Client: The target is an AsnC family transcriptional regulator from Sphingomonadaceae: MTEDRILDRHDWRILDAVQADGKISLADLSEKVGLSRTPCQIRLRRLEDEGFITGYHARLNMRMIRKNYVVFIQVKLEGTSRRHLEQFNRAVRKMDAIQSCHMMAGGYDYLLKVRCRNMEEYRVILTDSINNLPGVYQTTTFPVMEEVKRSPGVDLSARI

The starting design is a 70-residue minibinder: SMSVDEINEEQGHMIFEGMAEHEIGLTDEQIVWFFELADRMAEEGTAQGKSAEQIKREFKEEADRIFAAL

Where do they meet?

Consultant: Binder helices 1 and 2 cover a patch including target Tyr69, Met119, Leu126 and Pro143, beside the charged Glu120 and Arg123. Binder Leu26 and Asp28 form backbone hydrogen bonds to a target strand at Thr141 and Thr139. Every residue I name from Tyr69 upward is the target's; lower numbers are the binder's. All structures and binding verdicts here are computed predictions, not measurements.

Client: With the starting design as the reference, what about tyrosine in place of Ile24?

Consultant: Ile24 sits in a loop, with no steady target contact. The change is predicted to weaken binding greatly, and no reliable complex emerges. The contacts don't explain why.

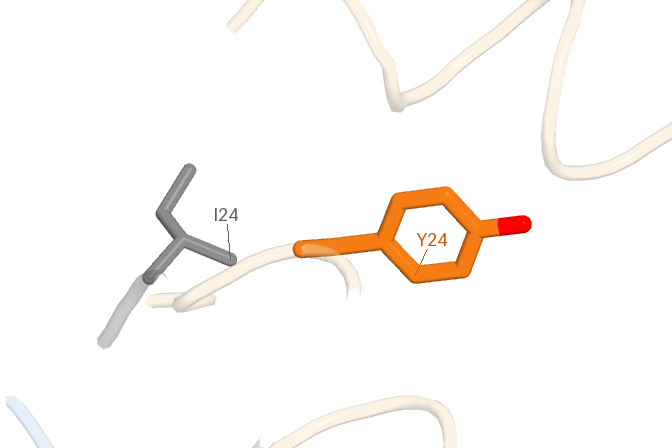
Tyrosine in place of Ile24, overlaid on the reference pose, with the old side chain gray and the new orange; target residues, blue elsewhere, are too distant to draw. Here and below, any dashes link polar atoms that lie close in one sampled model; the text goes by what most predictions agree on, which may be fewer bonds.

Client: And tryptophan in place of Phe35?

Consultant: Phe35, on helix 2, rests against target Met119, Glu120 and Arg123. Predicted binding is about the same, so the reference stays. Tryptophan still covers Met119 and Arg123, suggesting that either ring serves.

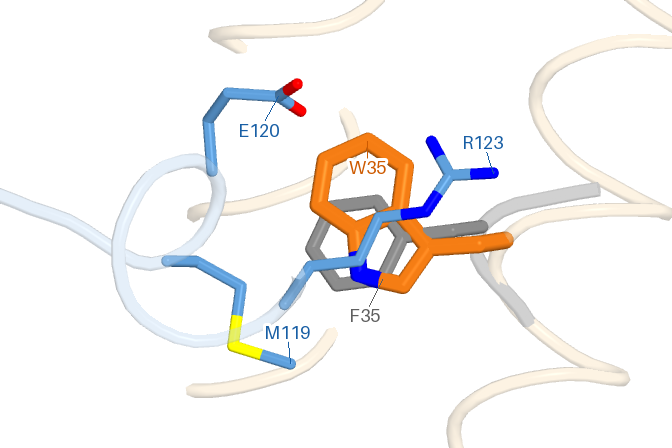
Tryptophan in place of Phe35, with target Met119, Glu120 and Arg123.

Client: What about leucine in place of Gly25, tyrosine in place of Leu26 and leucine in place of Phe35?

Consultant: In the loop, Gly25 grazes target Thr140, Thr141 and Phe142, and Leu26 bonds to the Thr141 backbone. Phe35 has the contacts just described. This variant is predicted to weaken binding sharply, leaving its placement uncertain. Crowding at the strand is plausible, but the three effects can't be separated.

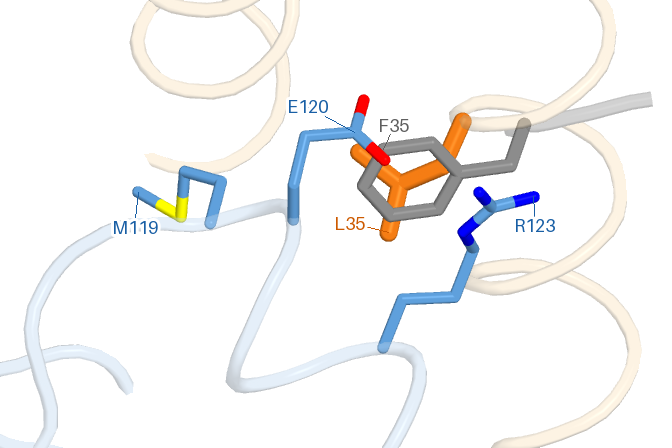
Leucine in place of Phe35, with target Met119, Glu120 and Arg123.

Client: Aspartate in place of Asn8?

Consultant: Asn8, on helix 1, has no lasting contact with the target. The prediction hardly moves. Aspartate only brushes target Glu120, probably too lightly to matter.

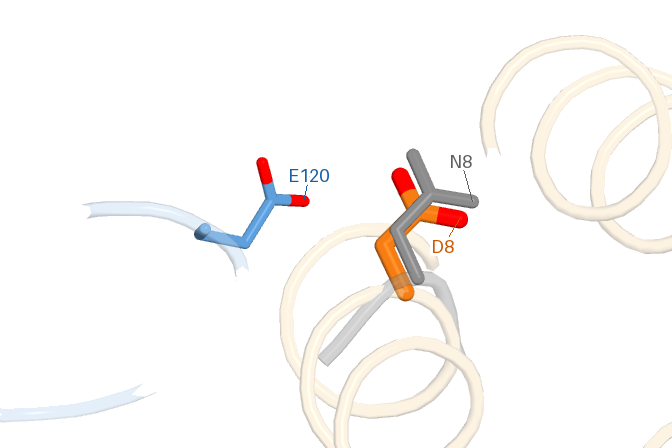
Aspartate in place of Asn8, with target Glu120.

Client: How does isoleucine in place of Phe16 fare?

Consultant: Phe16 reaches from helix 1 to target Tyr69, Met119 and Pro143. Isoleucine is predicted to weaken binding severely, with no dependable docking. A shorter, branched side chain probably can't fill the space the ring occupies.

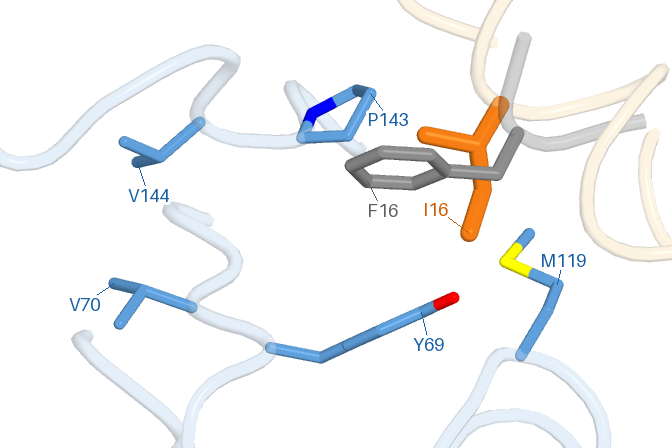
Isoleucine in place of Phe16, with target Tyr69, Val70, Met119, Pro143 and Val144.

Client: And methionine in place of Gly25?

Consultant: That is the glycine skimming the target strand. The change is predicted to weaken binding, and the binder finds no convincing position. The loop likely runs too close to the strand to admit a large side chain.

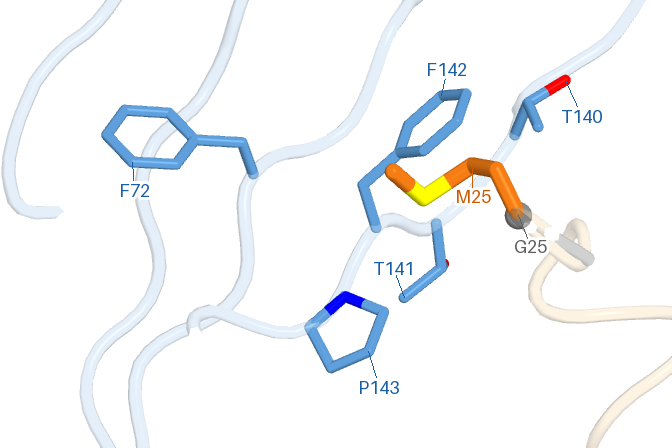
Methionine in place of Gly25, overlaid on the reference pose, with target Phe72 and Thr140 through Pro143.

Client: What about tryptophan in place of Phe16?

Consultant: Again, the old ring touches target Tyr69, Met119 and Pro143. Tryptophan is predicted to strengthen binding, and this variant becomes the reference. It keeps those partners and adds Val70 and Val71. Taken with isoleucine, this suggests that the patch rewards a broad aromatic surface over hydrophobicity alone.

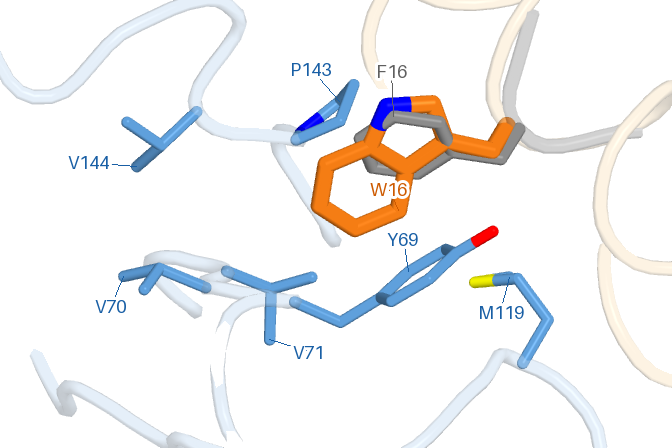
Tryptophan in place of Phe16, with target Tyr69, Val70, Val71, Met119, Pro143 and Val144.

Client: Histidine in place of Glu9, with aspartate in place of both Phe35 and Glu36?

Consultant: Glu9, on helix 1, hydrogen-bonds to target Asn118. Phe35 lies on Met119, Glu120 and Arg123, and Glu36 just reaches Arg123. Together, the changes are predicted to weaken binding. His9 hydrogen-bonds to Glu120, Asp35 forms a salt bridge with Arg123, and Asp36 has no steady partner, while Asp28 and Ile31 lose Leu126. Perhaps the new polar contacts can't repay the lost ring, though no change is isolated.

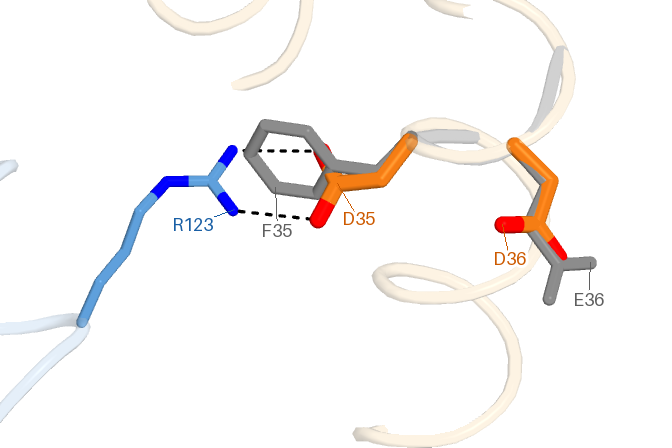
Aspartate in place of Phe35 and Glu36, with target Arg123 and the reference binder overlaid on the new pose.

Client: What about glutamate in place of Met19, serine in place of Asp28 and alanine in place of Ile31?

Consultant: Met19, on helix 1, contacts target Met119 and Pro143. On helix 2, Asp28 touches Leu126 and Asn131 besides bonding to Thr139, and Ile31 meets Leu126 and Thr141. The set is predicted to weaken binding greatly, and gives no trustworthy complex. Putting charge on a nonpolar patch and trimming the packing nearby could both contribute.

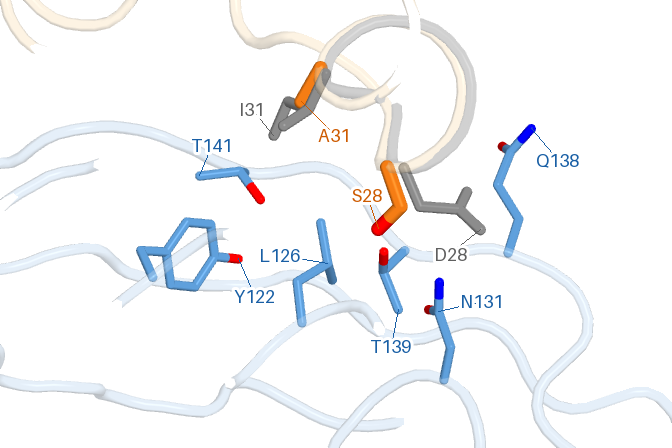
Serine in place of Asp28 and alanine in place of Ile31, overlaid on the reference pose, with target residues including Leu126, Asn131, Thr139 and Thr141.

Client: Valine in place of Asn8, lysine in place of Ala20 and isoleucine in place of Asp39?

Consultant: Asn8 now grazes target Glu120, and Ala20, on helix 1, sits against Met145. Asp39, on helix 2, lies near Glu120 and forms a salt bridge with Arg123. This combination is predicted to weaken binding by a wide margin, with no clear placement. The lost salt bridge or the long, charged lysine beside Met145 may be responsible.

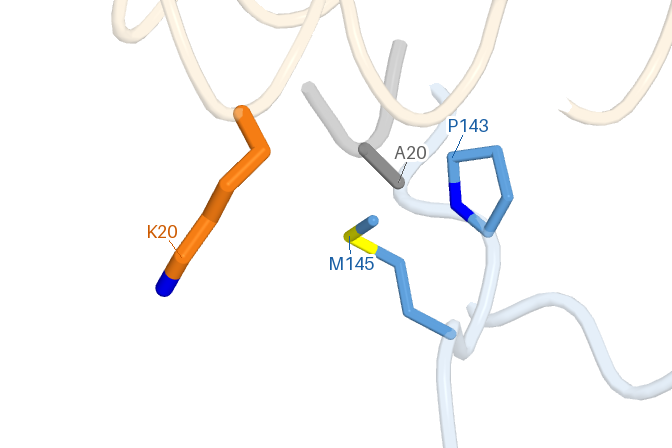
Lysine in place of Ala20, with target Pro143 and Met145.

Client: And tyrosine in place of Gly12?

Consultant: Gly12, on helix 1, scarcely reaches target Met119. The change is predicted to strengthen binding, so Tyr12 joins Trp16 in the reference. Tyrosine lies against Glu120 and Arg123 and hydrogen-bonds to the latter, apparently filling vacant space with a ring whose polar tip suits this charged edge. Meanwhile, Ile31 shifts from Leu126 to Tyr122, Asp28 loses Leu126, and Phe35 loses Glu120.

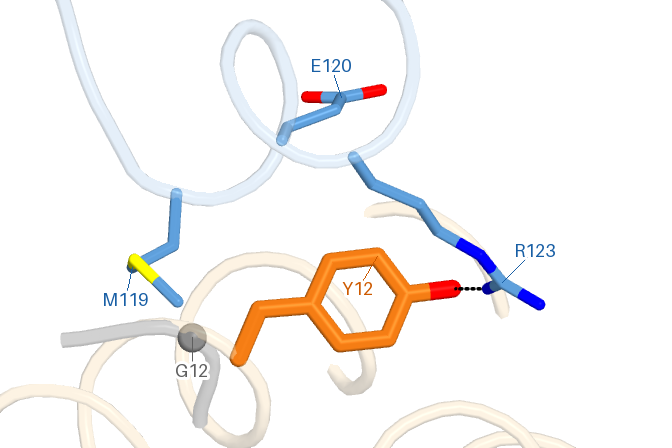
Tyrosine in place of Gly12, with target Met119, Glu120 and Arg123.

Client: Alanine in place of Leu26?

Consultant: Leu26 holds target Thr141 through its backbone. Alanine is predicted to weaken binding. The hydrogen bond survives, while Ile31 moves from Tyr122 back to Leu126. Leucine may help shape the loop, but its own target contact doesn't explain the result.

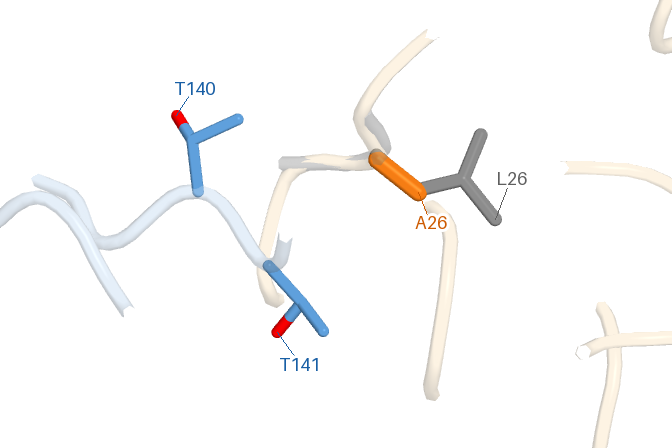
Alanine in place of Leu26, with target Thr140 and Thr141.

Client: What about leucine in place of Gln11, aspartate in place of His13 and leucine in place of Val32?

Consultant: His13, on helix 1, touches and hydrogen-bonds to target Tyr69. Neither nearby Gln11 nor Val32, on helix 2, has a steady target partner. The trio is predicted to strengthen binding and enters the reference. Asp13 hydrogen-bonds to the Met119 backbone and Leu32 reaches Leu126, while Leu11 stays out of contact. Glu9 also gains packing against Glu120, and Tyr12 against Met119. A carboxylate suits a backbone amide, and leucine reaches farther than valine, but neither can be credited alone.

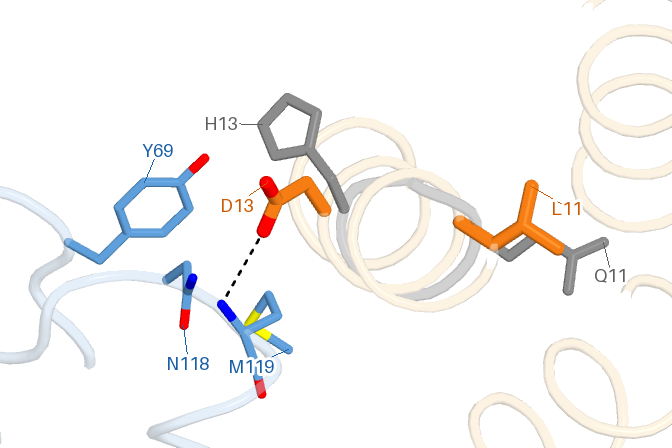
Aspartate in place of His13 and leucine in place of Gln11, with target Tyr69, Asn118 and Met119.

Client: Leucine in place of Ala63?

Consultant: Ala63 is on helix 3, off the interface. Predicted binding is essentially unchanged, presumably because leucine doesn't engage the target either.

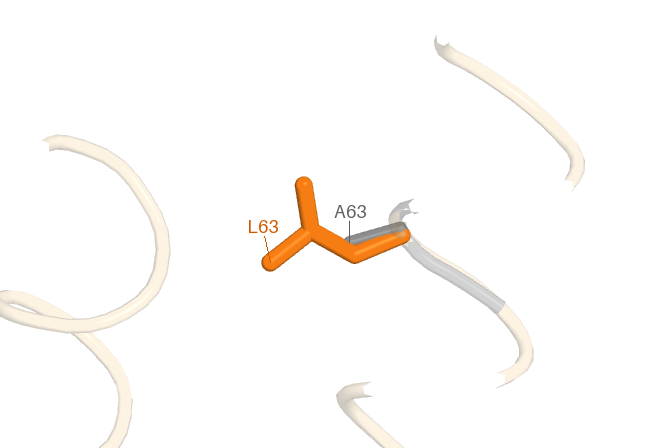
Leucine in place of Ala63, with no target residue near enough to draw.

Client: Serine in place of Thr46?

Consultant: Thr46, on helix 2, makes no regular target contact. The variant is level with the reference in predicted binding, and serine likewise finds no partner.

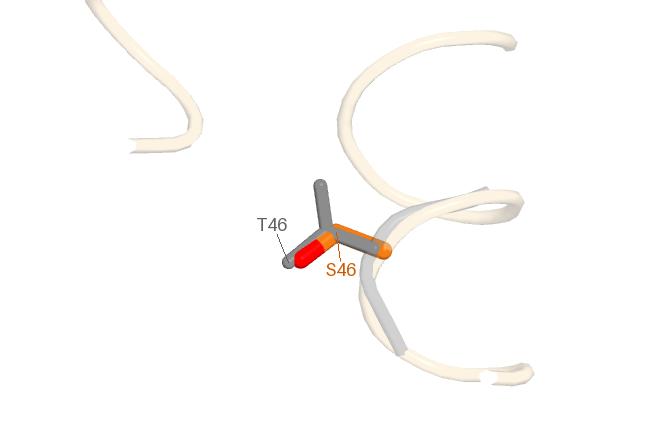
Serine in place of Thr46, with no target residue within drawing range.

Client: And those two changes together with leucine in place of Ile31?

Consultant: Of the three old residues, only Ile31 contacts the target, at Tyr122 and Thr141. Binding is expected to stay about the same, so none is carried forward. Leu31 keeps Thr141 and trades Tyr122 for Leu126, while Tyr12 adds packing against Arg123, and Met19 against Thr141. Either aliphatic residue seems to fit.

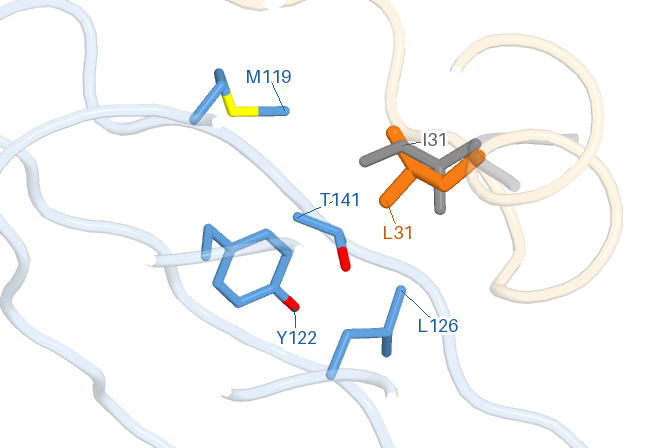
Leucine in place of Ile31, with target Met119, Tyr122, Leu126 and Thr141.

Client: What about leucine in place of Glu23?

Consultant: Glu23, in the loop, leans on target Met145. Leucine is predicted to weaken binding. It still touches Met145, so the contacts offer no explanation.

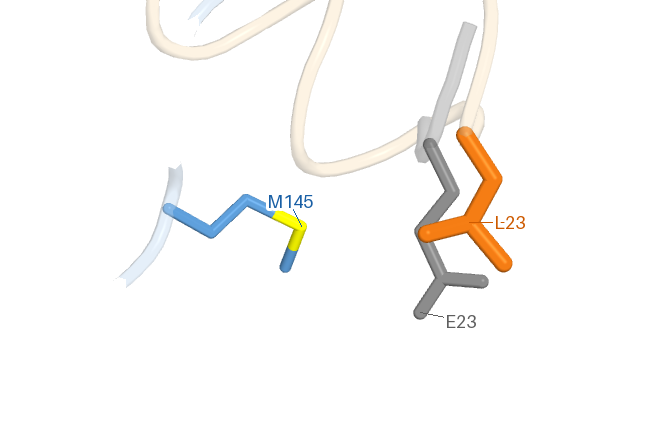
Leucine in place of Glu23, with target Met145.

Client: Which design comes out best?

Consultant: The one carrying Leu11, Tyr12, Asp13, Trp16 and Leu32. Its interface is modelled with confidence, and its predicted binding is far stronger than the starting design's: SMSVDEINEELYDMIWEGMAEHEIGLTDEQILWFFELADRMAEEGTAQGKSAEQIKREFKEEADRIFAAL

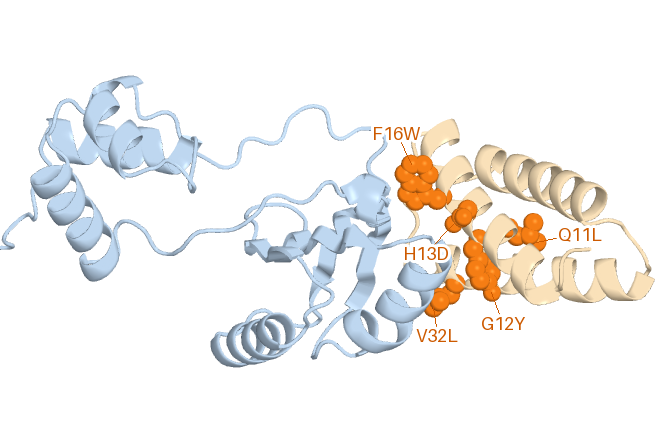
The whole final complex, with the target pale blue, the binder pale orange and side chains that differ from the start as orange spheres.

Client: So what does this target want from a binder?

Consultant: The predictions favor a broad aromatic at binder position 16, against target Tyr69, Met119 and Pro143; tyrosine at 12, beside Glu120 and Arg123; and phenylalanine or tryptophan at 35, over Met119 and Arg123. They favor keeping Glu23, Ile24, Gly25 and Leu26 in the loop, with backbone bonds from positions 26 and 28 to the target strand, and isoleucine or leucine at 31. Asp13, Met19, Ala20, Leu32 and the Asp39 salt bridge have support only from grouped changes.

They argue against bulk at 25, tyrosine at 24, a smaller aliphatic at 16, alanine at 26 and leucine at 23, and, less certainly, against trading nonpolar packing for charge.